The target was a DUF3592 domain-containing protein from Chitinophagaceae.

Target sequence: MQDKAINKYIKYILFGGILLGITYMFFTGRIMSEKLKEKGVYKLGIISDIRNGKNGALHTCNYIYHGESFTTKFTAAGLGLQKGNLIFINFLPSDPKVCNPLYEIKVPPCLTIESSPEEGWKKLPPDTCR

Starting minibinder sequence: NPPPSSDFQFFYNQARVILAELQDIIDDLEDYIEQNDDDDDDDDDLLLLRILRYFYYYFKSFIQFFYRIFQ

Structure prediction before any mutation:
Amino acid sequence: MQDKAINKYIKYILFGGILLGITYMFFTGRIMSEKLKEKGVYKLGIISDIRNGKNGALHTCNYIYHGESFTTKFTAAGLGLQKGNLIFINFLPSDPKVCNPLYEIKVPPCLTIESSPEEGWKKLPPDTCR
Amino acid sequence: NPPPSSDFQFFYNQARVILAELQDIIDDLEDYIEQNDDDDDDDDDLLLLRILRYFYYYFKSFIQFFYRIFQ
């Protein structure tokens, strides 16, 4: 089954395809980031799964907006997060699958998933846990 | 170190998630091939593994390049 010609074409096609795909991801990501800055809201999401791997831990986080469930993922190491922990999610109300998980911001300990307003916060809530 | 909240953060997070999921797929395929030593199955599985490895290395290289430029 050794076919050097097939391997050559595979490399060529993959190189070009990946370059185009990454370029597309980069420019669409900039557009989505601008929309999040202008119109994004904040809600709490719950870590539902953590899968350890060679490139760090892949976290899965769930959040709810207007009765619909959404999922986002992120990779990070050394956060000490566990299943059931809360993180802030910055997302677009018009298209909530467009989001940034804000896993580096500490969630005040008195907050629960029910603490998030139905429409979300326009700015991150202050720590009011007294 | 992730970059600060910026135009690059959305792209970078998506890219890192894709790399993590692709690594998992490659690892699963490698384990499957190790458990099966049938020559006919090995030929097709080895081609798939080779394709996924090329995709992984090129994708990772481009992401690292973009990270260094837009850091």
């Amino acid at each position: 089954m050794q076919d050097k010609a097939i391997n050559k074409y595979i490399k060529y096609i993959l190189f070009g395809g990946i370059l185009l795909g990454i370029t597309y991801m980069f420019f669409t990501g900039r557009i989505m980031s601008e929309k999040l800055k202008e119109k994004g809201v904040y809600k709490l999401g719950i870590i539902s799964d953590i899968r350890n791997g060679k490139n760090g831990a892949l976290h899965t986080c769930n959040y709810i907006y207007h009765g619909e469930s959404f999922t986002t993922k992120f990779t990070a190491a050394g956060l000490g997060l566990q299943k059931g922990n809360l993180i802030f999610i910055n997302f677009l109300p018009s298209d909530p699958k467009v989001c940034n998980p804000l896993y580096e911001i500490k969630v005040p300990p008195c907050l629960t998933i029910e603490s998030s307003p139905e429409e979300g916060w326009k700015k991150l809530p202050p720590d009011t846990c007294r | 170190n992730p970059p600060p909240s910026s135009d690059f953060q959305f792209f970078y997070n998506q890219a890192r998630v894709i790399l993590a999921e692709l690594q998992d797929i490659i690892d699963d395929l490698e384990d499957y091939i190790e458990q099966n030593d049938d020559d006919d199955d090995d030929d097709d599985d080895l081609l798939l593994l080779r394709i996924l490895r090329y995709f992984y290395y090129y994708f990772k290289s481009f992401i690292q390049f973009f990270y260094r430029i837009f850091q």

Nothing was measured in a lab: structures and outcomes alike were computer predictions.

## Candidate 1

The variant with L to F at position 47 came out as no gain, no loss in predicted binding. In the binder's second helix, L47 had only grazed target N7 and I10, while the larger ring packed against I10. Binder D7 meanwhile lost its backbone hydrogen bond to target S33. The starting design remained the reference, the best design so far.

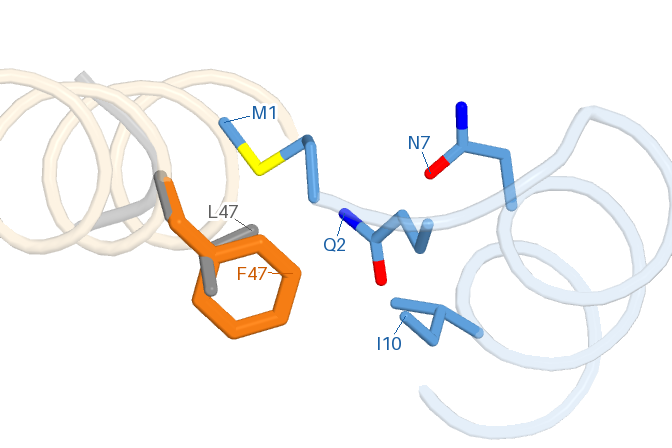
L to F at position 47, with the old side chain gray, the new one orange, and target M1, Q2, N7 and I10 blue. These views use one predicted model apiece and draw its polar contacts as dashes; the text follows the consensus of the predictions, so the two can differ.

## Candidate 2

With I to L at position 63, predicted binding stayed put. This second-helix isoleucine had rested against target I22, which leucine hardly reached, so that particular contact seemed dispensable. The edit was not kept.

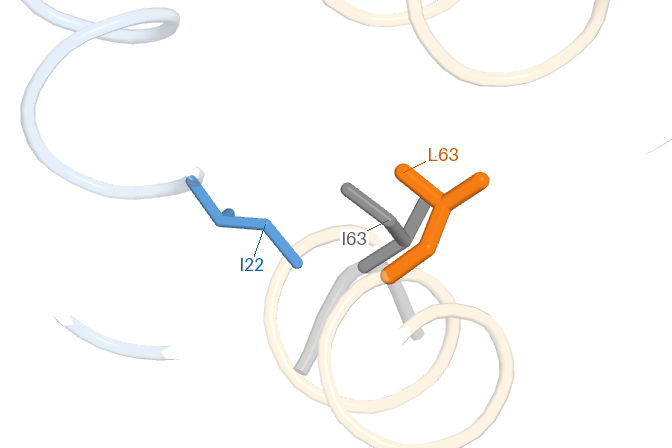
I to L at position 63, beside target I22.

## Candidate 3

The variant with I to E at position 18, D to E at position 43 and I to F at position 51 was expected to bind more weakly than the reference and was dropped. Binder I18, in the first helix, had packed against target M25, which glutamate only brushed. Position 51 traded target I10 for L14, and position 43 had no stable contact either way. Putting a charge beside a nonpolar methionine was a plausible cost, though never tested alone.

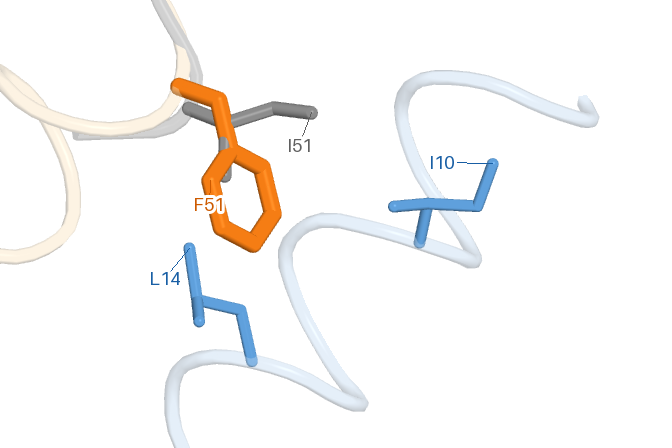
I to F at position 51, with target I10 and L14.

## Candidate 4

For predicted binding, D to E at position 43 alone was inconsequential and was not kept. Neither acid held a steady contact from this second-helix site, although binder R50 lost its hydrogen bond to target N7. This pointed to the other two edits as the source of the previous loss.

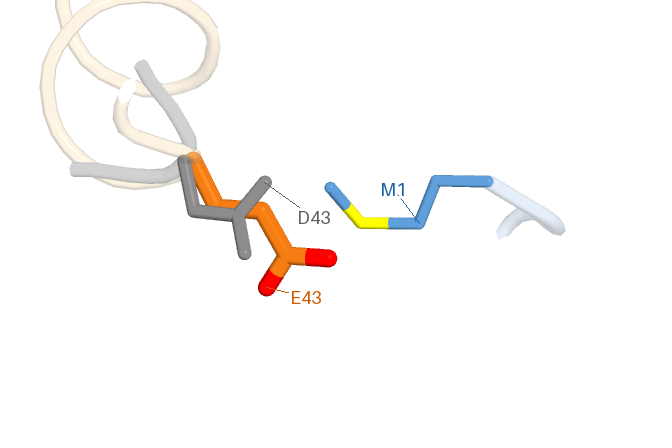
D to E at position 43, near target M1.

## Candidate 5

For F to L at position 11, D to E at position 28 and I to T at position 63, expected binding was weaker than the reference's. Binder F11, in the first helix, had spanned target I22, M25 and F26, but leucine missed I22. Threonine at 63 also loosened its hold on I22, and position 28 lost a glancing contact with target R51. Thinner hydrophobic cover over I22 may explain why this set failed.

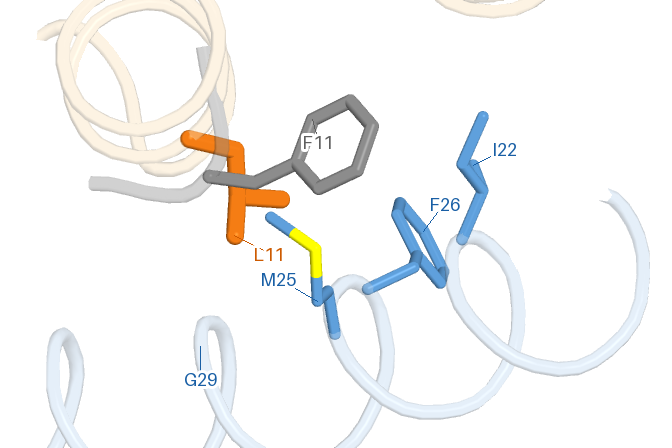
F to L at position 11, with target I22, M25, F26 and G29.

## Candidate 6

The variant with F to Q at position 10 was one to drop, predicted to bind worse. From the first helix, binder F10 had nestled among target G29, M32, L36, V98, C99 and N100. Glutamine kept the N100 packing and hydrogen-bonded to the C99 backbone, while several polar contacts shifted elsewhere. A hydrogen bond apparently could not replace a ring in this largely nonpolar pocket.

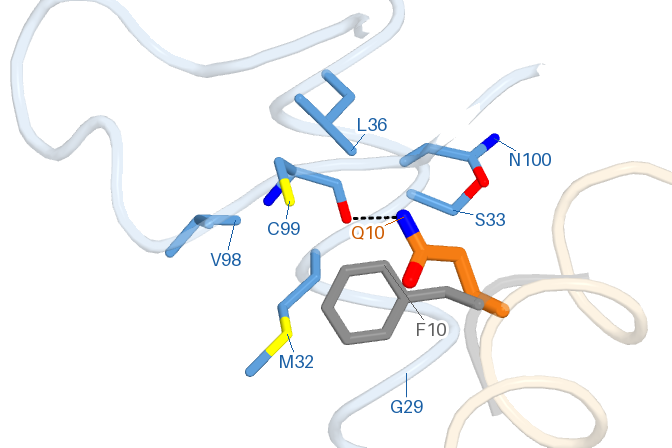
F to Q at position 10, among target G29, M32, L36, V98, C99 and N100.

## Candidate 7

With F to A at position 10, I to W at position 18 and D to Y at position 44, predicted binding went down sharply, and the set was discarded. The binder could not be placed reliably, leaving no new contacts to interpret. Alanine probably vacated the pocket that binder F10 had filled, and tryptophan may have crowded target M25. Binder D44 had made no lasting contact.

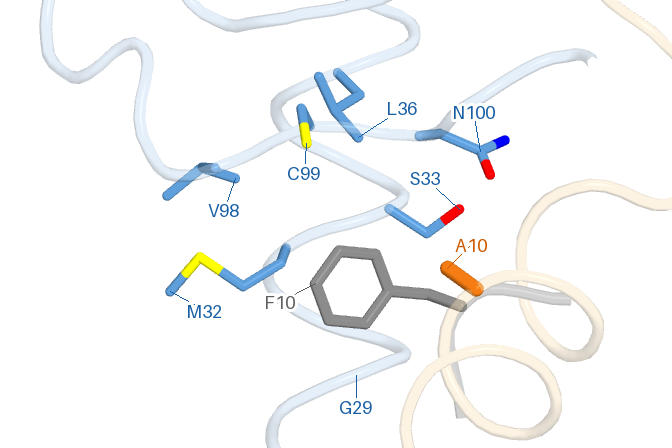
F to A at position 10, with target G29, M32, L36, V98, C99 and N100.

## Candidate 8

The variant with Y to V at position 58 was predicted to bind more strongly than the reference and took its place. In the second helix, tyrosine had lain against target L14, F15 and I18, and valine kept the latter two. Binder Y54 gained a hydrogen bond to the target K11 backbone, while binder D7 and R50 lost theirs to target S33 and N7. A compact hydrophobic side chain may have let the binder settle better against the target helix.

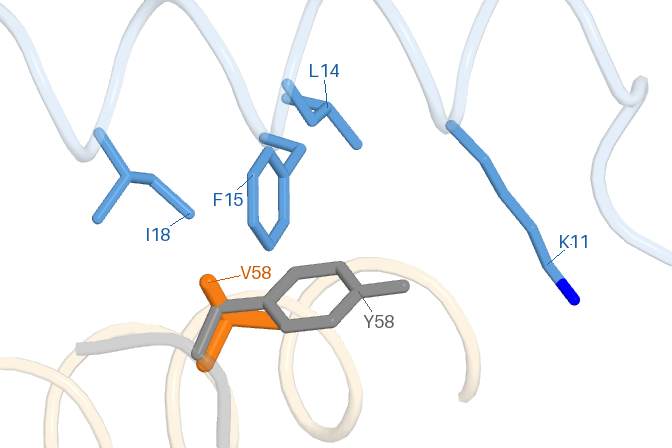
Y to V at position 58, with target K11, L14, F15 and I18.

## Candidate 9

For modelled binding, D to E at position 24 made no real difference, so the reference stood. Both acids formed a salt bridge from the first helix to target R51, whose flexible side chain presumably accommodated either length.

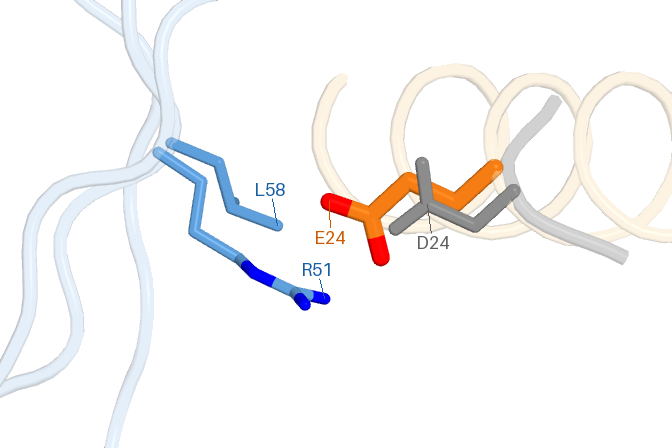
D to E at position 24, with target R51 and L58.

## Candidate 10

For Q to N at position 14, E to S at position 21 and K to L at position 60, expected binding fell below the reference's, and none was kept. Binder E21, in the first helix, had formed a salt bridge with target K73 that short, neutral serine could not make. Position 60 lost a faint contact with target N55, and position 14 still just skimmed target M25. The broken charge pair was the likeliest cause, but it was not isolated.

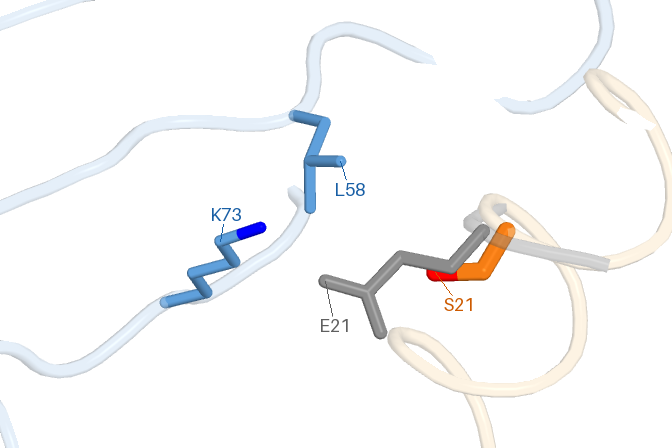
E to S at position 21, with target L58 and K73.

## Candidate 11

The variant with D to E at position 40 brought neither gain nor loss in predicted binding and was set aside. This second-helix site kept its charge and had no stable target contact before or after.

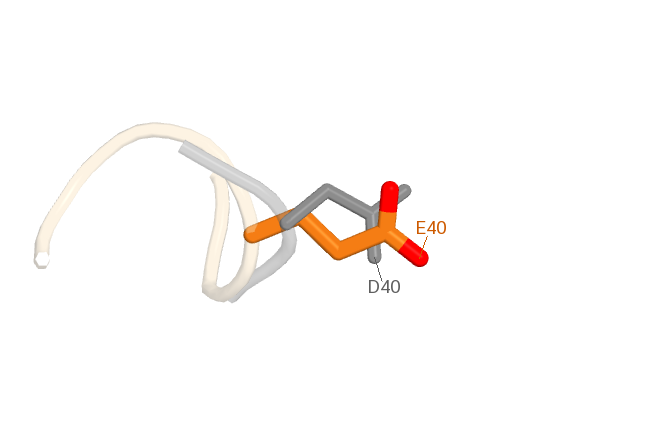
D to E at position 40, with no target residue close enough to draw.

## Candidate 12

With A to D at position 15, Y to F at position 54 and F to Y at position 55, predicted binding fell steeply, so the reference stayed. Without its hydroxyl, binder position 54 lost the hydrogen bond to the target K11 backbone, and it also left target I6. Binder Y55 still packed against target I18, and binder D15 remained at the fringe of target M25. Both brought polar groups toward a greasy surface, where shedding water is costly, so any of the three edits could have contributed.

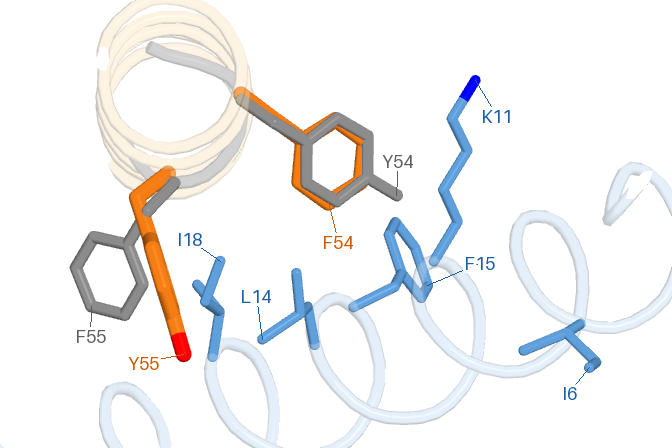
Y to F at position 54 and F to Y at position 55, with target I6, K11, L14, F15 and I18.

## Candidate 13

The variant with F to Y at position 10, Q to W at position 23 and D to E at position 24 was expected to bind more strongly and became the reference. All three sat in the first helix. Binder Y10 kept the pocket contacts except target L36, and binder D7 regained its backbone hydrogen bond to target S33.

Tryptophan packed against target K54, which glutamine had scarcely met; a broad ring suits the long aliphatic stem of lysine. Binder E24 preserved the salt bridge to target R51 and had been neutral alone, suggesting that one or both aromatic edits supplied the gain.

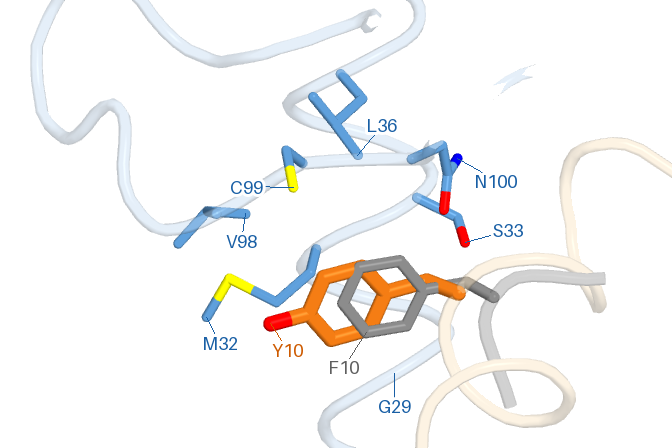
F to Y at position 10, among target G29, M32, S33, L36, V98, C99 and N100.

## Candidate 14

For predicted binding, F to L at position 62 was inconsequential and was not adopted. This second-helix site kept target F15, L19 and I22 but lost target I18, while binder I63 picked up packing against I22. A smaller hydrophobic residue seemed sufficient here.

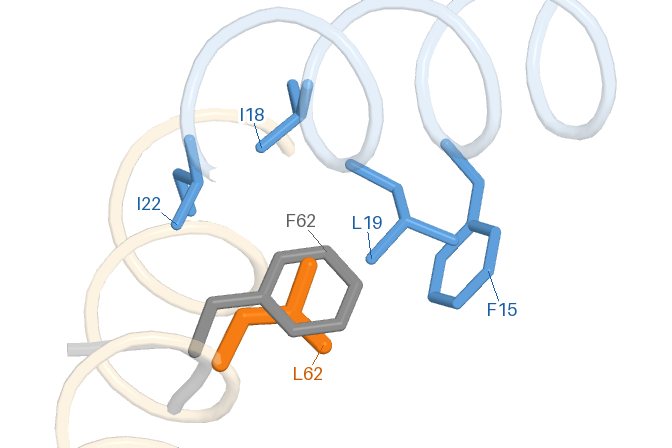
F to L at position 62, with target F15, I18, L19 and I22.

## Candidate 15

For F to I at position 59, expected binding was weaker than the reference's, and the edit was rejected. The ring had reached from the second helix to target I18, I22 and M25, whereas isoleucine only grazed the first two. Binder Y10 also lost contact with target N100. This site appeared to need reach as well as hydrophobicity.

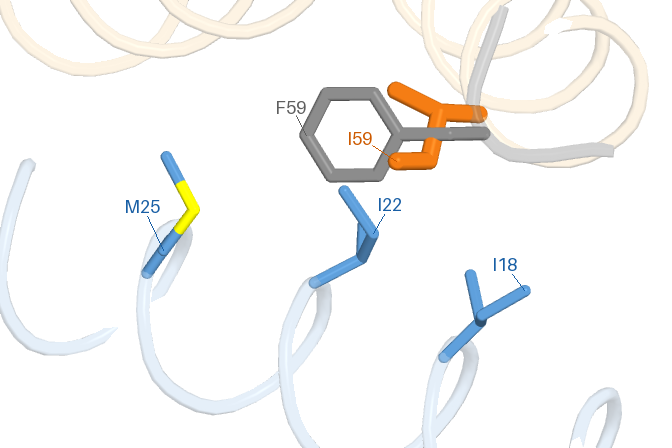
F to I at position 59, with target I18, I22 and M25.

## Candidate 16

The variant with E to A at position 34 was a wash in predicted binding and was not carried forward. Neither residue steadily engaged the target from this first-helix site, which probably explained why the charge was expendable.

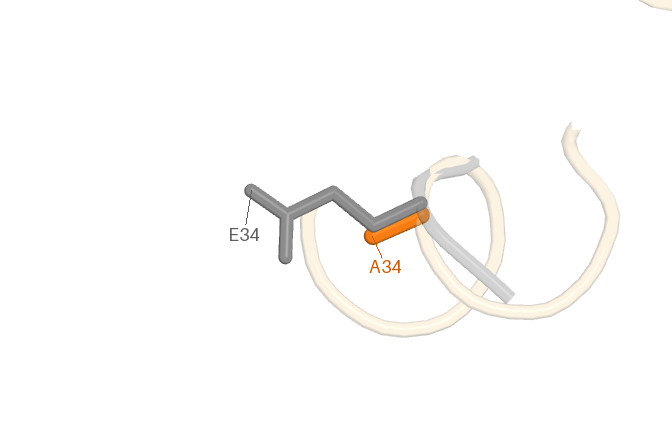
E to A at position 34, with no target residue near enough to show.

## Candidate 17

With F to M at position 11, predicted binding went down a long way, and the edit was dropped. Methionine retained target M25 and F26 but lost I22, just as leucine had in candidate 5. As a lone edit, it gave cleaner evidence that a broad, rigid ring spanning all three mattered.

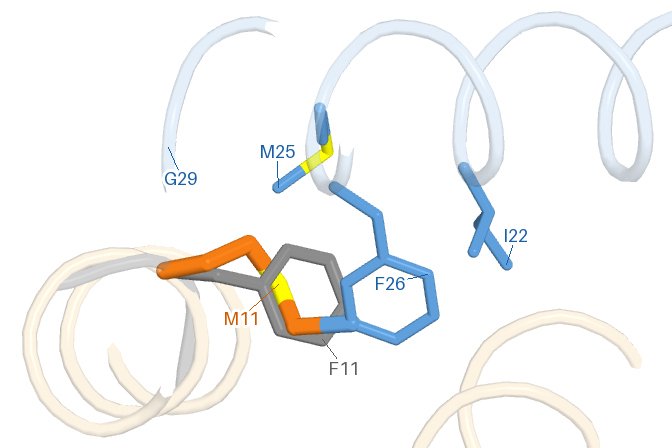
F to M at position 11, with target I22, M25, F26 and G29.

## Candidate 18

The variant with D to K at position 28 was predicted to bind on par with the reference, which stood. Neither side chain had a stable target partner at this first-helix site, so even reversing the charge seemed harmless.

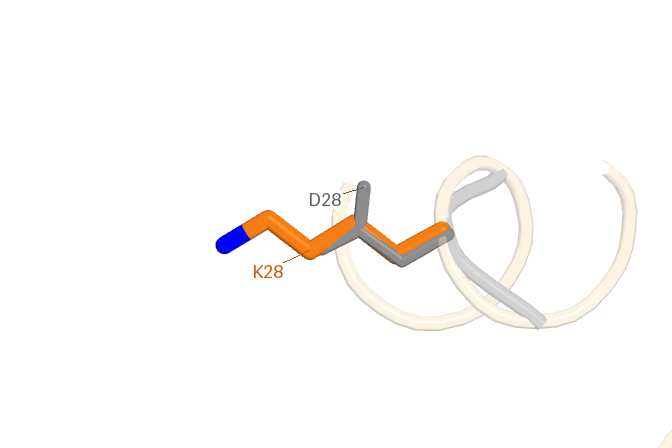
D to K at position 28, with no target residue close enough to draw.

## Candidate 19

For modelled binding, D to P at position 7, E to A at position 34 and F to L at position 62 were jointly neutral and were not kept. Proline retained the backbone hydrogen bond to target S33 and removed a negative charge near target E34. Positions 34 and 62 of the binder behaved as they had alone. Any relief of repulsion may have been offset as binder S6 lost its backbone hydrogen bond to target S33 and binder Y10 left target N100.

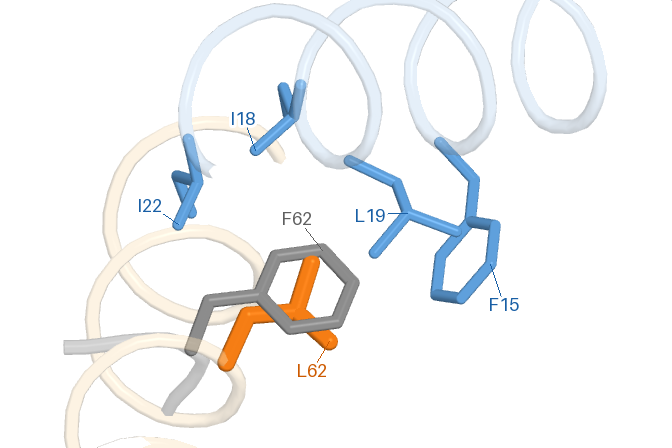
F to L at position 62, beside target F15, I18, L19 and I22.

## The final design and its lessons

The best design was candidate 13, predicted to bind far better than the start, with a confidently modelled interface. It carried F to Y at position 10, Q to W at position 23, D to E at position 24 and Y to V at position 58.

Final sequence: NPPPSSDFQYFYNQARVILAELWEIIDDLEDYIEQNDDDDDDDDDLLLLRILRYFYYVFKSFIQFFYRIFQ

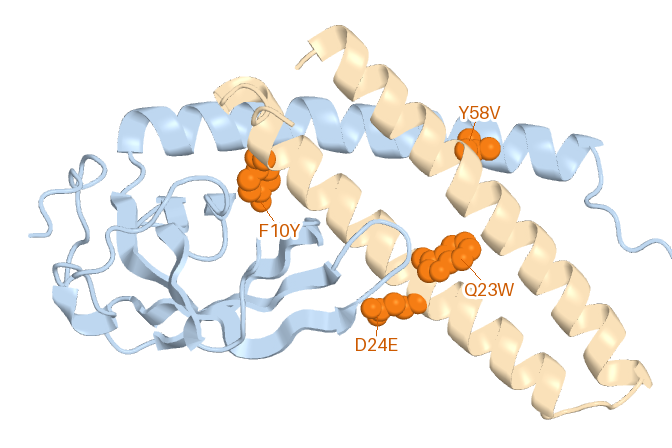
The final complex, with the target pale blue, the binder pale orange and side chains that differ from the start as orange spheres.

The predictions favored a hydrophobic binder face along the target helix from L14 to F26. The clearest needs were phenylalanine at binder positions 11 and 59, each reaching target I22 and M25, and an aromatic ring, F or Y, at position 10 between target M32 and V98. Bigger was not always better: position 58 preferred valine to tyrosine, and position 62 tolerated leucine.

Around that core, the favored design had acids at positions 21 and 24 facing target K73 and R51, tryptophan at 23 against target K54, and tyrosine at 54 bonded to the target K11 backbone. Support for these came mostly from combined edits and was less certain.

The predictions argued against replacing the key rings with smaller, flexible or polar side chains and, more tentatively, against acids at binder positions 15 and 18 beside target M25. Edits at positions 28, 34, 40 and 43, which lacked steady contacts when tested, offered no predicted benefit.